Side-chain swaps in a minibinder against a GntR C-terminal domain

This site asks one small protein to cover exposed leucines and aromatic rings while also accommodating the histidines and charged side chains among them. The target is a GntR C-terminal domain-containing protein from Burkholderiales, possibly a single domain of it, and the binder has 67 residues and three helices. All structures and outcomes described here are computed predictions, and none has been measured.

Target sequence: MHIEIDTFRQSIRHGDAAWRTRLQQAFDELAAVEQPVCAEHRLRWEHLNARFHEALIAAHASPWTLKVLRLLTRHGERYRRYAIGLVDSGRDVHAEHREIFELAMAGLEARAALALEAHIRATPDLLLRAQRDGMKVLPG

Starting binder: NREEFLEQMREIKEELEEILEKIPEEDEVYEKVEELIEMLEEIIERAENGEDYEEELKEFFYYMPFF

Structure prediction before any mutation:
């Protein structure tokens, strides 16, 4: 099971009102900068996107889980930036985040996990397609 | 640019190995870090041997927080 998805399911299951309040705040701040995501505010979007994903799992994630995810995030930033450029032509990232958020707030654990999985898989699928097609995926 | 990609994979593996030494074995994330290291070892080996590693890379990227 993906680290984020398993921790997210546990957060929905065990999250309290404080968790829901912080998740709402993280979603609202992200929503304000991703309709649409523009190049001038890409760094702010990346920061708020990371905060939103951390908020999703905050009711269960250990400090070590957060440290590992932050380590991986640092290494993945340039791949994510490349993939977002490829996806922007046909992908509504805000709608994906909103679905995840709404299902989580409704306590619909299984549906929320499926929505997060679909969101998470979209980026690596694009990177792998680009690599197979000979496009430069790695930072040069 | 396969060599730059492999160097990135090696860097990630090294950092995961370093943090694994610090993570308590009872923490839920310990086994996941071990799995990530094993995935990276297989990707690096296949790439060095000129073998296809697309499925292994897809699995590894699935574990990355690309959101």
């Amino acid at each position: 099971m993906h680290i984020e998805i398993d921790t997210f399911r546990q957060s929905i299951r065990h999250g309290d009102a404080a968790w829901r309040t912080r998740l709402q705040q993280a979603f609202d701040e992200l929503a304000a900068v991703e309709q649409p995501v523009c190049a001038e505010h890409r760094l702010r979007w990346e920061h708020l996107n990371a905060r939103f994903h951390e908020a999703l799992i905050a009711a269960h994630a250990s400090p070590w889980t957060l440290k590992v995810l932050r380590l991986l995030t640092r290494h993945g930033e340039r791949y994510r930036r490349y993939a977002i450029g490829l996806v922007d032509s046909g992908r509504d990232v805000h709608a994906e985040h909103r679905e995840i958020f709404e299902l989580a707030m409704a306590g619909l654990e299984a549906r929320a996990a499926l929505a997060l999985e679909a969101h998470i898989r979209a980026t690596p699928d694009l990177l792998l397609r680009a690599q197979r097609d000979g496009m430069k995926v790695l930072p040069g | 640019n396969r060599e730059e990609f492999l160097e990135q994979m090696r860097e990630i593996k090294e950092e995961l190995e370093e943090i694994l030494e610090k993570i308590p074995e009872e923490d839920e994330v310990y086994e996941k870090v071990e799995e990530l290291i094993e995935m990276l070892e297989e990707i690096i080996e296949r790439a060095e041997n000129g073998e296809d590693y697309e499925e292994e890379l897809k699995e590894f990227f699935y574990y990355m927080p690309f959101f």

Swaps always refer to the binder. Each mutant is built on the running best, initially the starting design, and compared with it.

1. I19L+K58L+Y62K+F67N is predicted to be tolerated. Binder L58 keeps target L128 and adds L138, but binder K62 loses a backbone hydrogen bond to target H2 and puts positive charge beside target R121. Gain and loss may offset each other, and the start remains the running best.

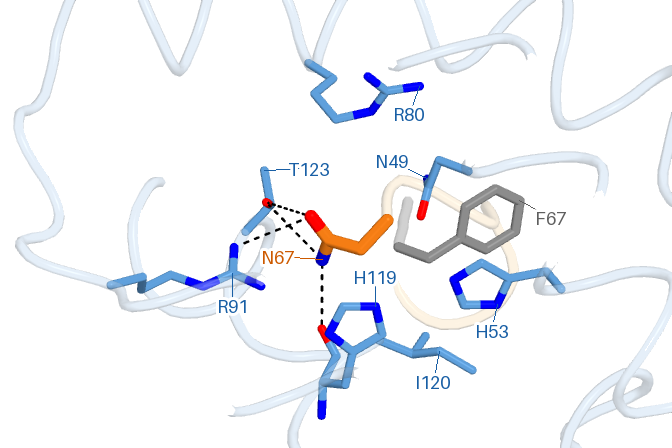
F67N near target N49, H53 and H119, with the old side chain gray, the new one orange and target residues blue. These views use one predicted model apiece and draw its polar contacts as dashes; the text counts only contacts that most of the models share.

2. With I19L+E54V+F67N, predicted binding is unchanged. Binder V54 gives up the salt bridge to target R132, while binder N67 hydrogen-bonds to target H53. Binder L19 covers the same patch as isoleucine did. No swap is kept.

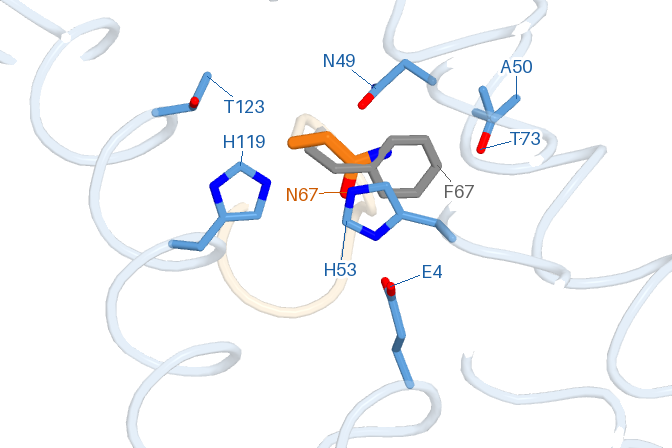
F67N beside target N49, H53 and T73.

3. F5V+E15S+Y62R+F67Y leaves predicted binding unchanged. Binder V5 loses target L138, and binder S15 loses the salt bridge to target R74 but still hydrogen-bonds to H75. New hydrogen bonds from binder Y67 to target E4 and T123 may compensate. The running best stands.

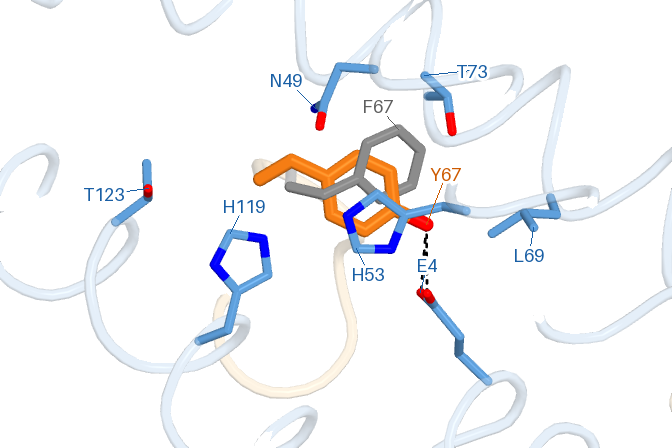
F67Y among target E4, H53 and T123.

4. E15V+L16A+Y62L is predicted to be damaging. Binder V15 cannot make the glutamate's polar bonds to target R74 and H75, binder A16 hardly reaches target L71, and binder L62 loses the backbone bond to target H2. Thinning adjacent helix 1 contacts plausibly contributes, though no swap is isolated. All are discarded.

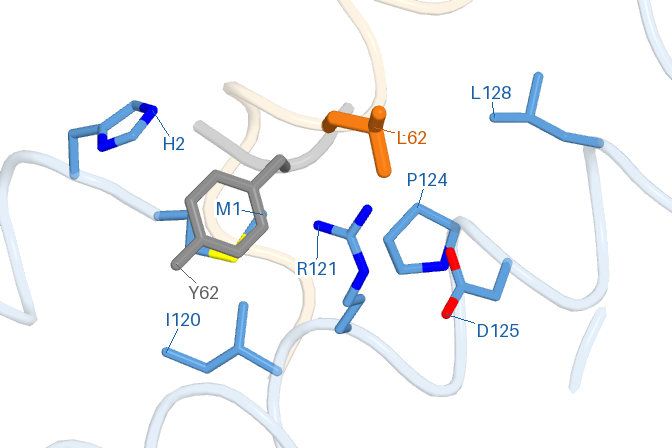
Y62L near target H2, R121 and P124.

5. E15P+K58N+F67A is predicted to be tolerated. Binder P15 retains only target L71, and binder A67 preserves the backbone bond to target N49, which needs no ring. Proline usually strains a helix, and the contacts do not explain why it passes here. Nothing carries forward.

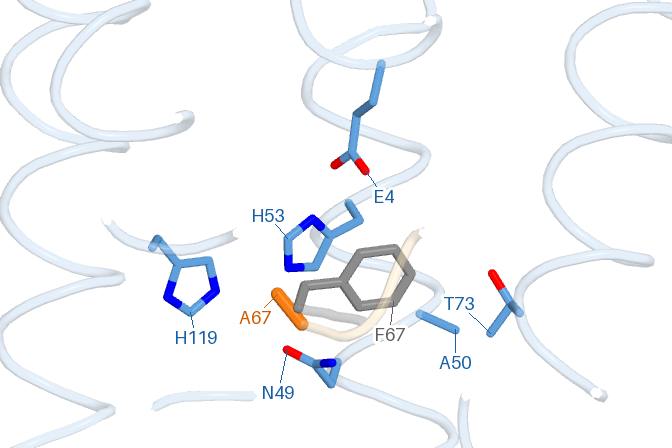
F67A with target N49, H53 and H119.

6. For E4M+F61Q+F67L, the modelled interface holds level. Binder Q61 trades target L127 and L128 for P124. Binder L67 lies against target R80 and bonds through its backbone to target H97 and H119, perhaps repaying the lost aromatic packing. The start is retained.

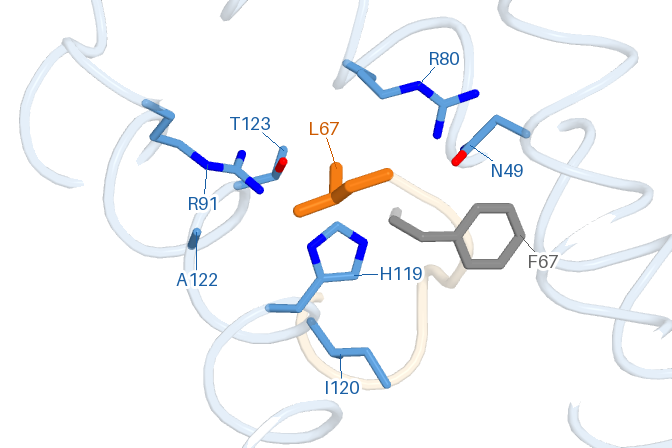
F67L beside target R80, H119 and T123.

7. Predicted binding is unchanged by E4Y+E11M+E15L+F66W. Binder L15 covers target L71 and H75 without the former polar bonds, suggesting that those are dispensable. Binder W66 keeps the phenylalanine's partners and adds target R80. The swaps are set aside.

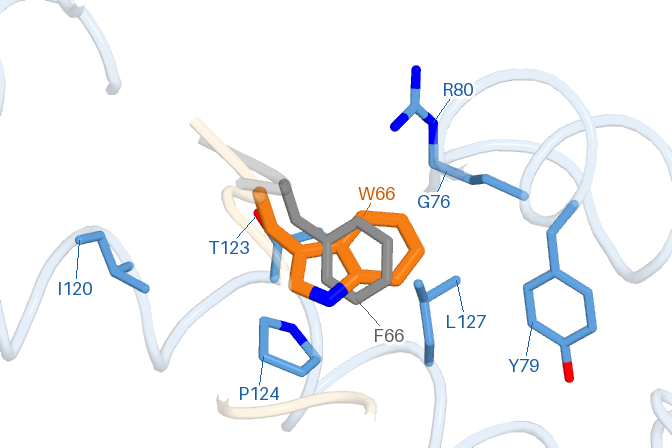
F66W among target Y79, R80, P124 and L127.

8. E4Y+V29A+F66H is predicted to be tolerated. Binder A29 keeps target W64 but loses I3, T65 and V68, and binder H66 exchanges broad packing for a hydrogen bond to target E4. New bonds from binder E28 to target S62 and T65 may balance this. The running best stays.

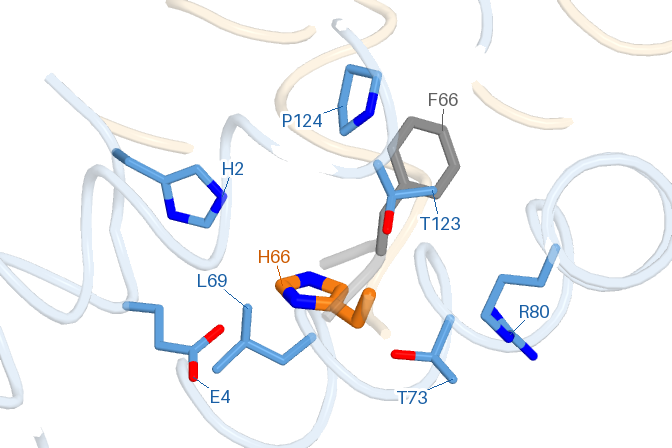
F66H near target E4, T123 and P124.

9. N1Q+E4R+K22E leaves predicted binding unchanged. Binder E22 adds a salt bridge to target K67, while binder I19 loses target W64. An ion pair may earn little here because water competes for both charges. None of the swaps is adopted.

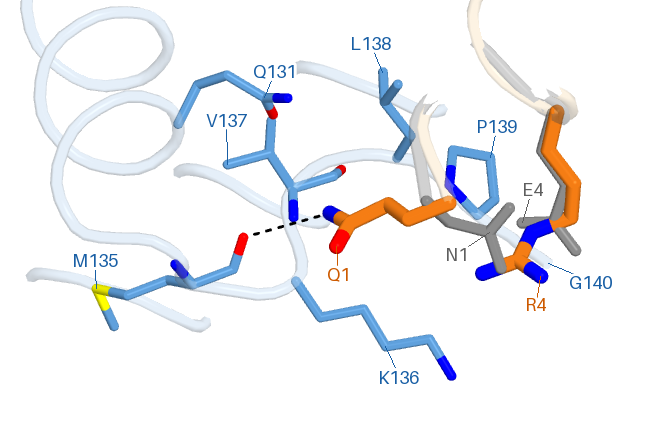
E4R and N1Q beside target K136, L138 and G140.

10. Q8N+F66G+F67N is predicted to be tolerated. The shorter binder N8 loses its bond to the target H75 backbone, and binder G66 gives up the ring's packing. Binder N67 hydrogen-bonds to target H53, H97, H119 and T123, mostly through its backbone, so a flexible tail may substitute polar contacts for nonpolar ones. The start remains in place.

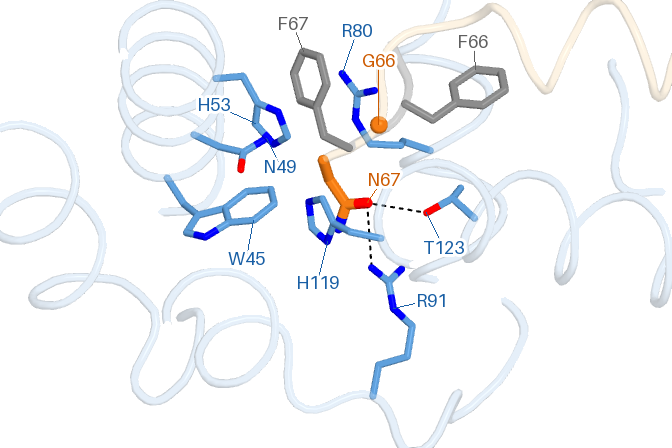
F67N and F66G among target W45, H53, R80 and H119.

11. With E28R+V29K+F66I, the modelled interface deteriorates. Binder R28 loses the hydrogen bond to target H60, and binder K29 leaves target I3, W64, T65 and V68 to pair with D6. Nearby, binder D27 loses target S62 and W64, while binder I66 covers less than phenylalanine did. Since alanine passes at binder 29, added positive charge disturbing this region is a plausible cause. The mutant is dropped.

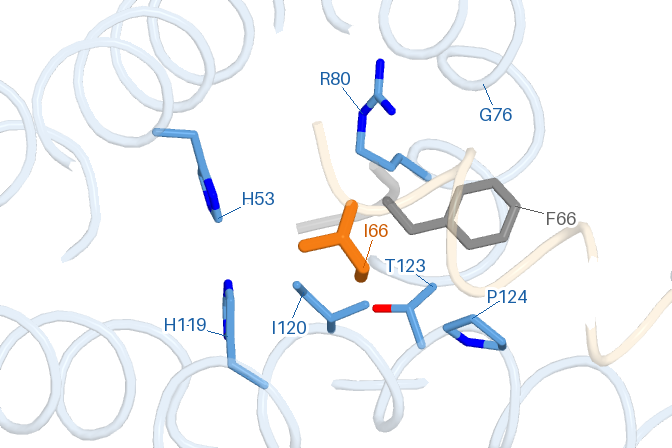
F66I near target G76, T123 and P124.

12. For N1I+K32R+L36I, predicted binding is unchanged. Binder R32 trades a hydrogen bond to the target M1 backbone for a salt bridge to D6, apparently an even exchange. Binder positions 1 and 36 have little target contact before or after. Nothing is kept.

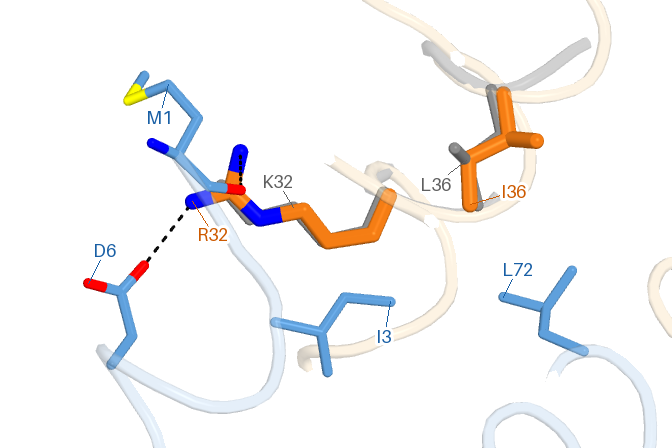
K32R and L36I with target M1, I3, D6 and L72.

13. K22Y+L36S+E54D+K58L is predicted to be tolerated. Binder Y22 still rests on target W64, and the shorter binder D54 loses the salt bridge to target R132. Binder L58 adds target P124 to L128, possibly making up the difference. The start is still the running best.

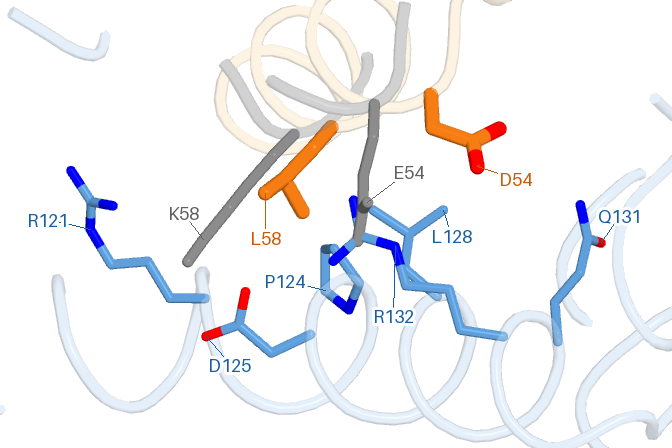
K58L and E54D near target P124, L128, Q131 and R132.

14. The modelled interface holds level with F61L+Y62P+F66G. Binder L61 shifts from target L127 to P124, and binder P62 loses the backbone bond to target H2. Binder G66 and P65 gain backbone bonds to target N49 and R80 respectively, which may replace the lost ring contacts. The swaps are not retained.

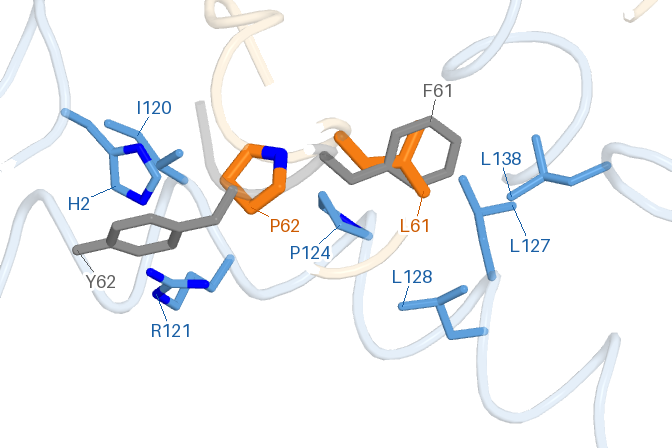
Y62P and F61L beside target R121, P124 and L128.

15. E54V+L57F+K58L+F67N is predicted to be advantageous. Binder V54 exchanges its salt bridge for packing against target Q131 and L138, binder F57 moves from target L128 to Y79 and L138, and binder L58 adds target L127. Binder N67 hydrogen-bonds to target R80 and the I120 backbone. A continuous nonpolar face on helix 3 probably suits these target leucines. Only L57F has not appeared in a tolerated mutant, but it may depend on its neighbors. All four swaps enter the running best.

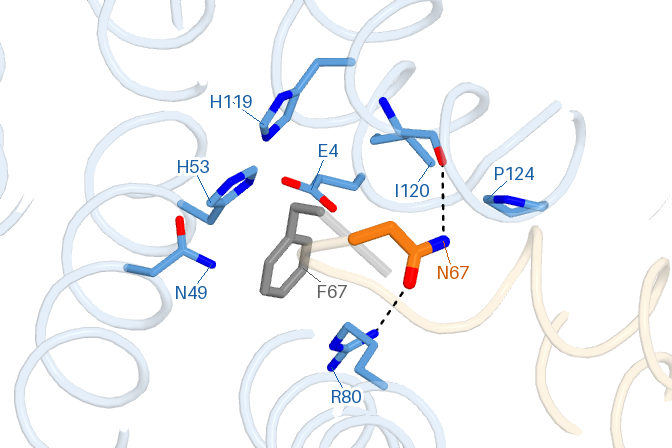
F67N among target N49, H53, R80 and I120.

16. Predicted binding is reduced by I23M+E28M+F57P+P65K. Binder P57 loses target L138, and binder V54 also loses its packing, consistent with proline distorting helix 3. Binder M28 forfeits the hydrogen bond to target H60, while binder K65 exchanges a backbone bond to target R80 for a salt bridge to target E4. Mutant 15 remains the running best.

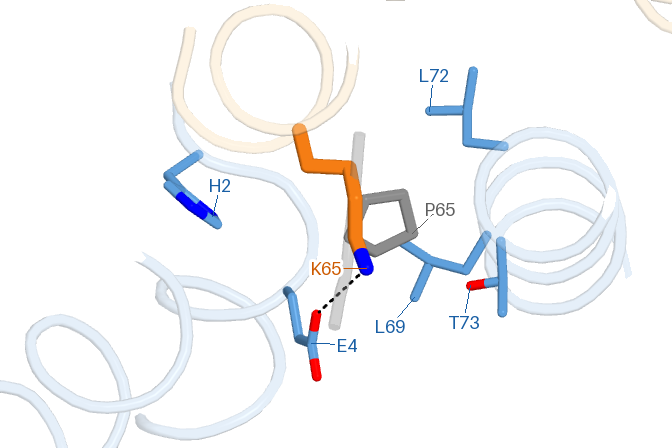
P65K near target E4, L72 and T73, with the old binder superimposed on the new pose.

17. L58W+Y62Q+N67E is predicted to be damaging. Binder W58 reaches more of the target than leucine did, but binder Q62 loses the tyrosine's hold on target H2, I120, R121 and P124, and binder E67 loses the bonds to target R80 and I120. These losses may outweigh the gain, or the bulky indole may shift the binder. The swaps are discarded.

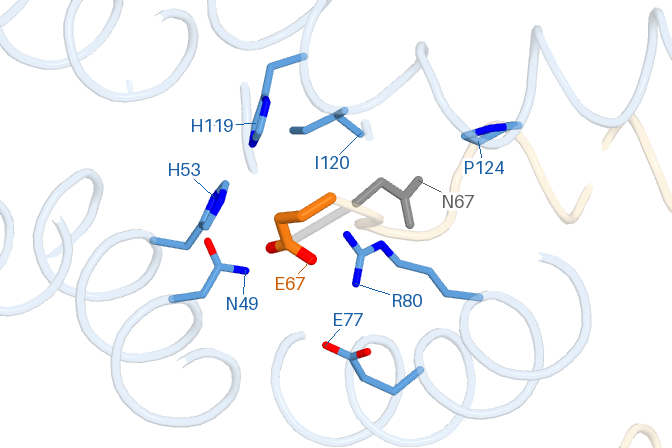
N67E beside target R80, H119 and I120.

18. With E35R+P65G+F66G, the modelled interface improves. Binder R35 reaches target M1, where glutamate had no lasting contact, and binder G65 keeps the backbone bond to target R80. Binder F66 had come to lie among mostly polar target residues, including E4, H53 and E54, whereas G66 only grazes the surface. Removing the ring and freeing the backbone may let the tail settle, though R35 could share the credit. All three swaps carry forward.

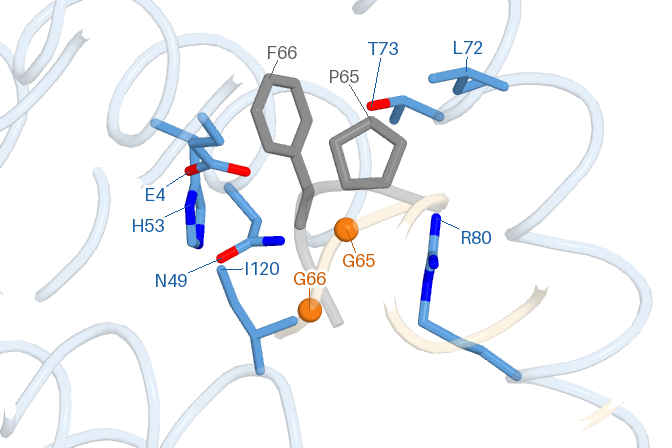
F66G and P65G among target N49, H53, T73 and R80.

19. I23M+E55K+F61L leaves predicted binding unchanged. Binder M23 stays on target W64, binder K55 loses target L128 and the R132 salt bridge, and binder L61 keeps only target P124 from a broad patch. Binder I19 regains target W64 and K67, but the contacts do not fully explain why the losses cost so little. The running best stands.

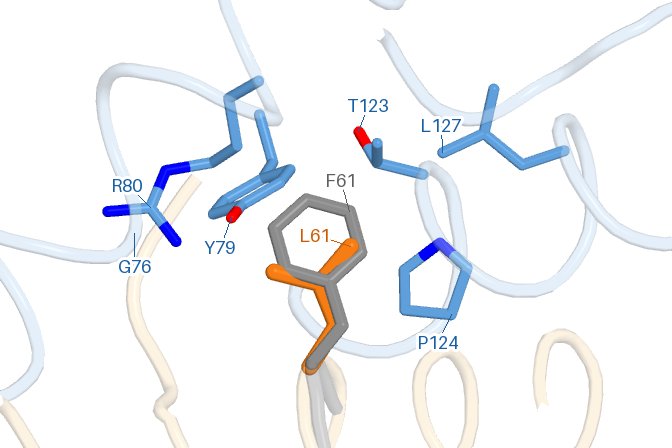
F61L near target Y79, R80, P124 and L127.

The overall best is mutant 18, which carries E35R+E54V+L57F+K58L+P65G+F66G+F67N. Its predicted binding is greatly improved over the start, and its interface is modelled with confidence.

Final binder: NREEFLEQMREIKEELEEILEKIPEEDEVYEKVERLIEMLEEIIERAENGEDYVEEFLEFFYYMGGN

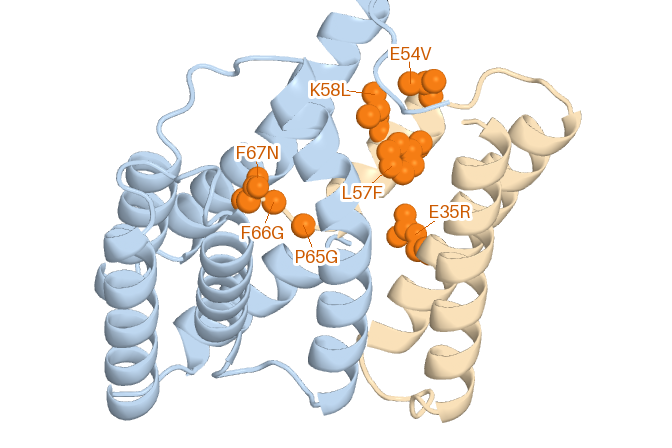
The whole final complex, with the target pale blue, the binder pale orange and side chains that differ from the start as orange spheres.

The predictions favor a nonpolar face on binder helix 3, with valine at 54, an aromatic ring at 57 and leucine at 58, against target Y79, L127, L128 and L138. Binder F61 and Y62 extend that face, although both accept some replacements. At binder 65 to 67, they favor a flexible, polar Gly-Gly-Asn tail whose backbone bonds to target R80 and H119, together with binder R35 against target M1. These features arrive in groups, so their separate worth is uncertain.

Elsewhere, the predictions favor keeping nonpolar binder L16, I19 and V29 over the patch formed by target W64, V68 and L71, with binder D27 and E28 hydrogen-bonding to target S62 and H60. Individual salt bridges seem to matter little. The combinations to avoid are those seen with reduced predicted binding: positive charges at binder 28 and 29, smaller side chains at both 15 and 16, proline at 57 with lysine at 65, and tryptophan at 58 with the loss of Y62 and N67.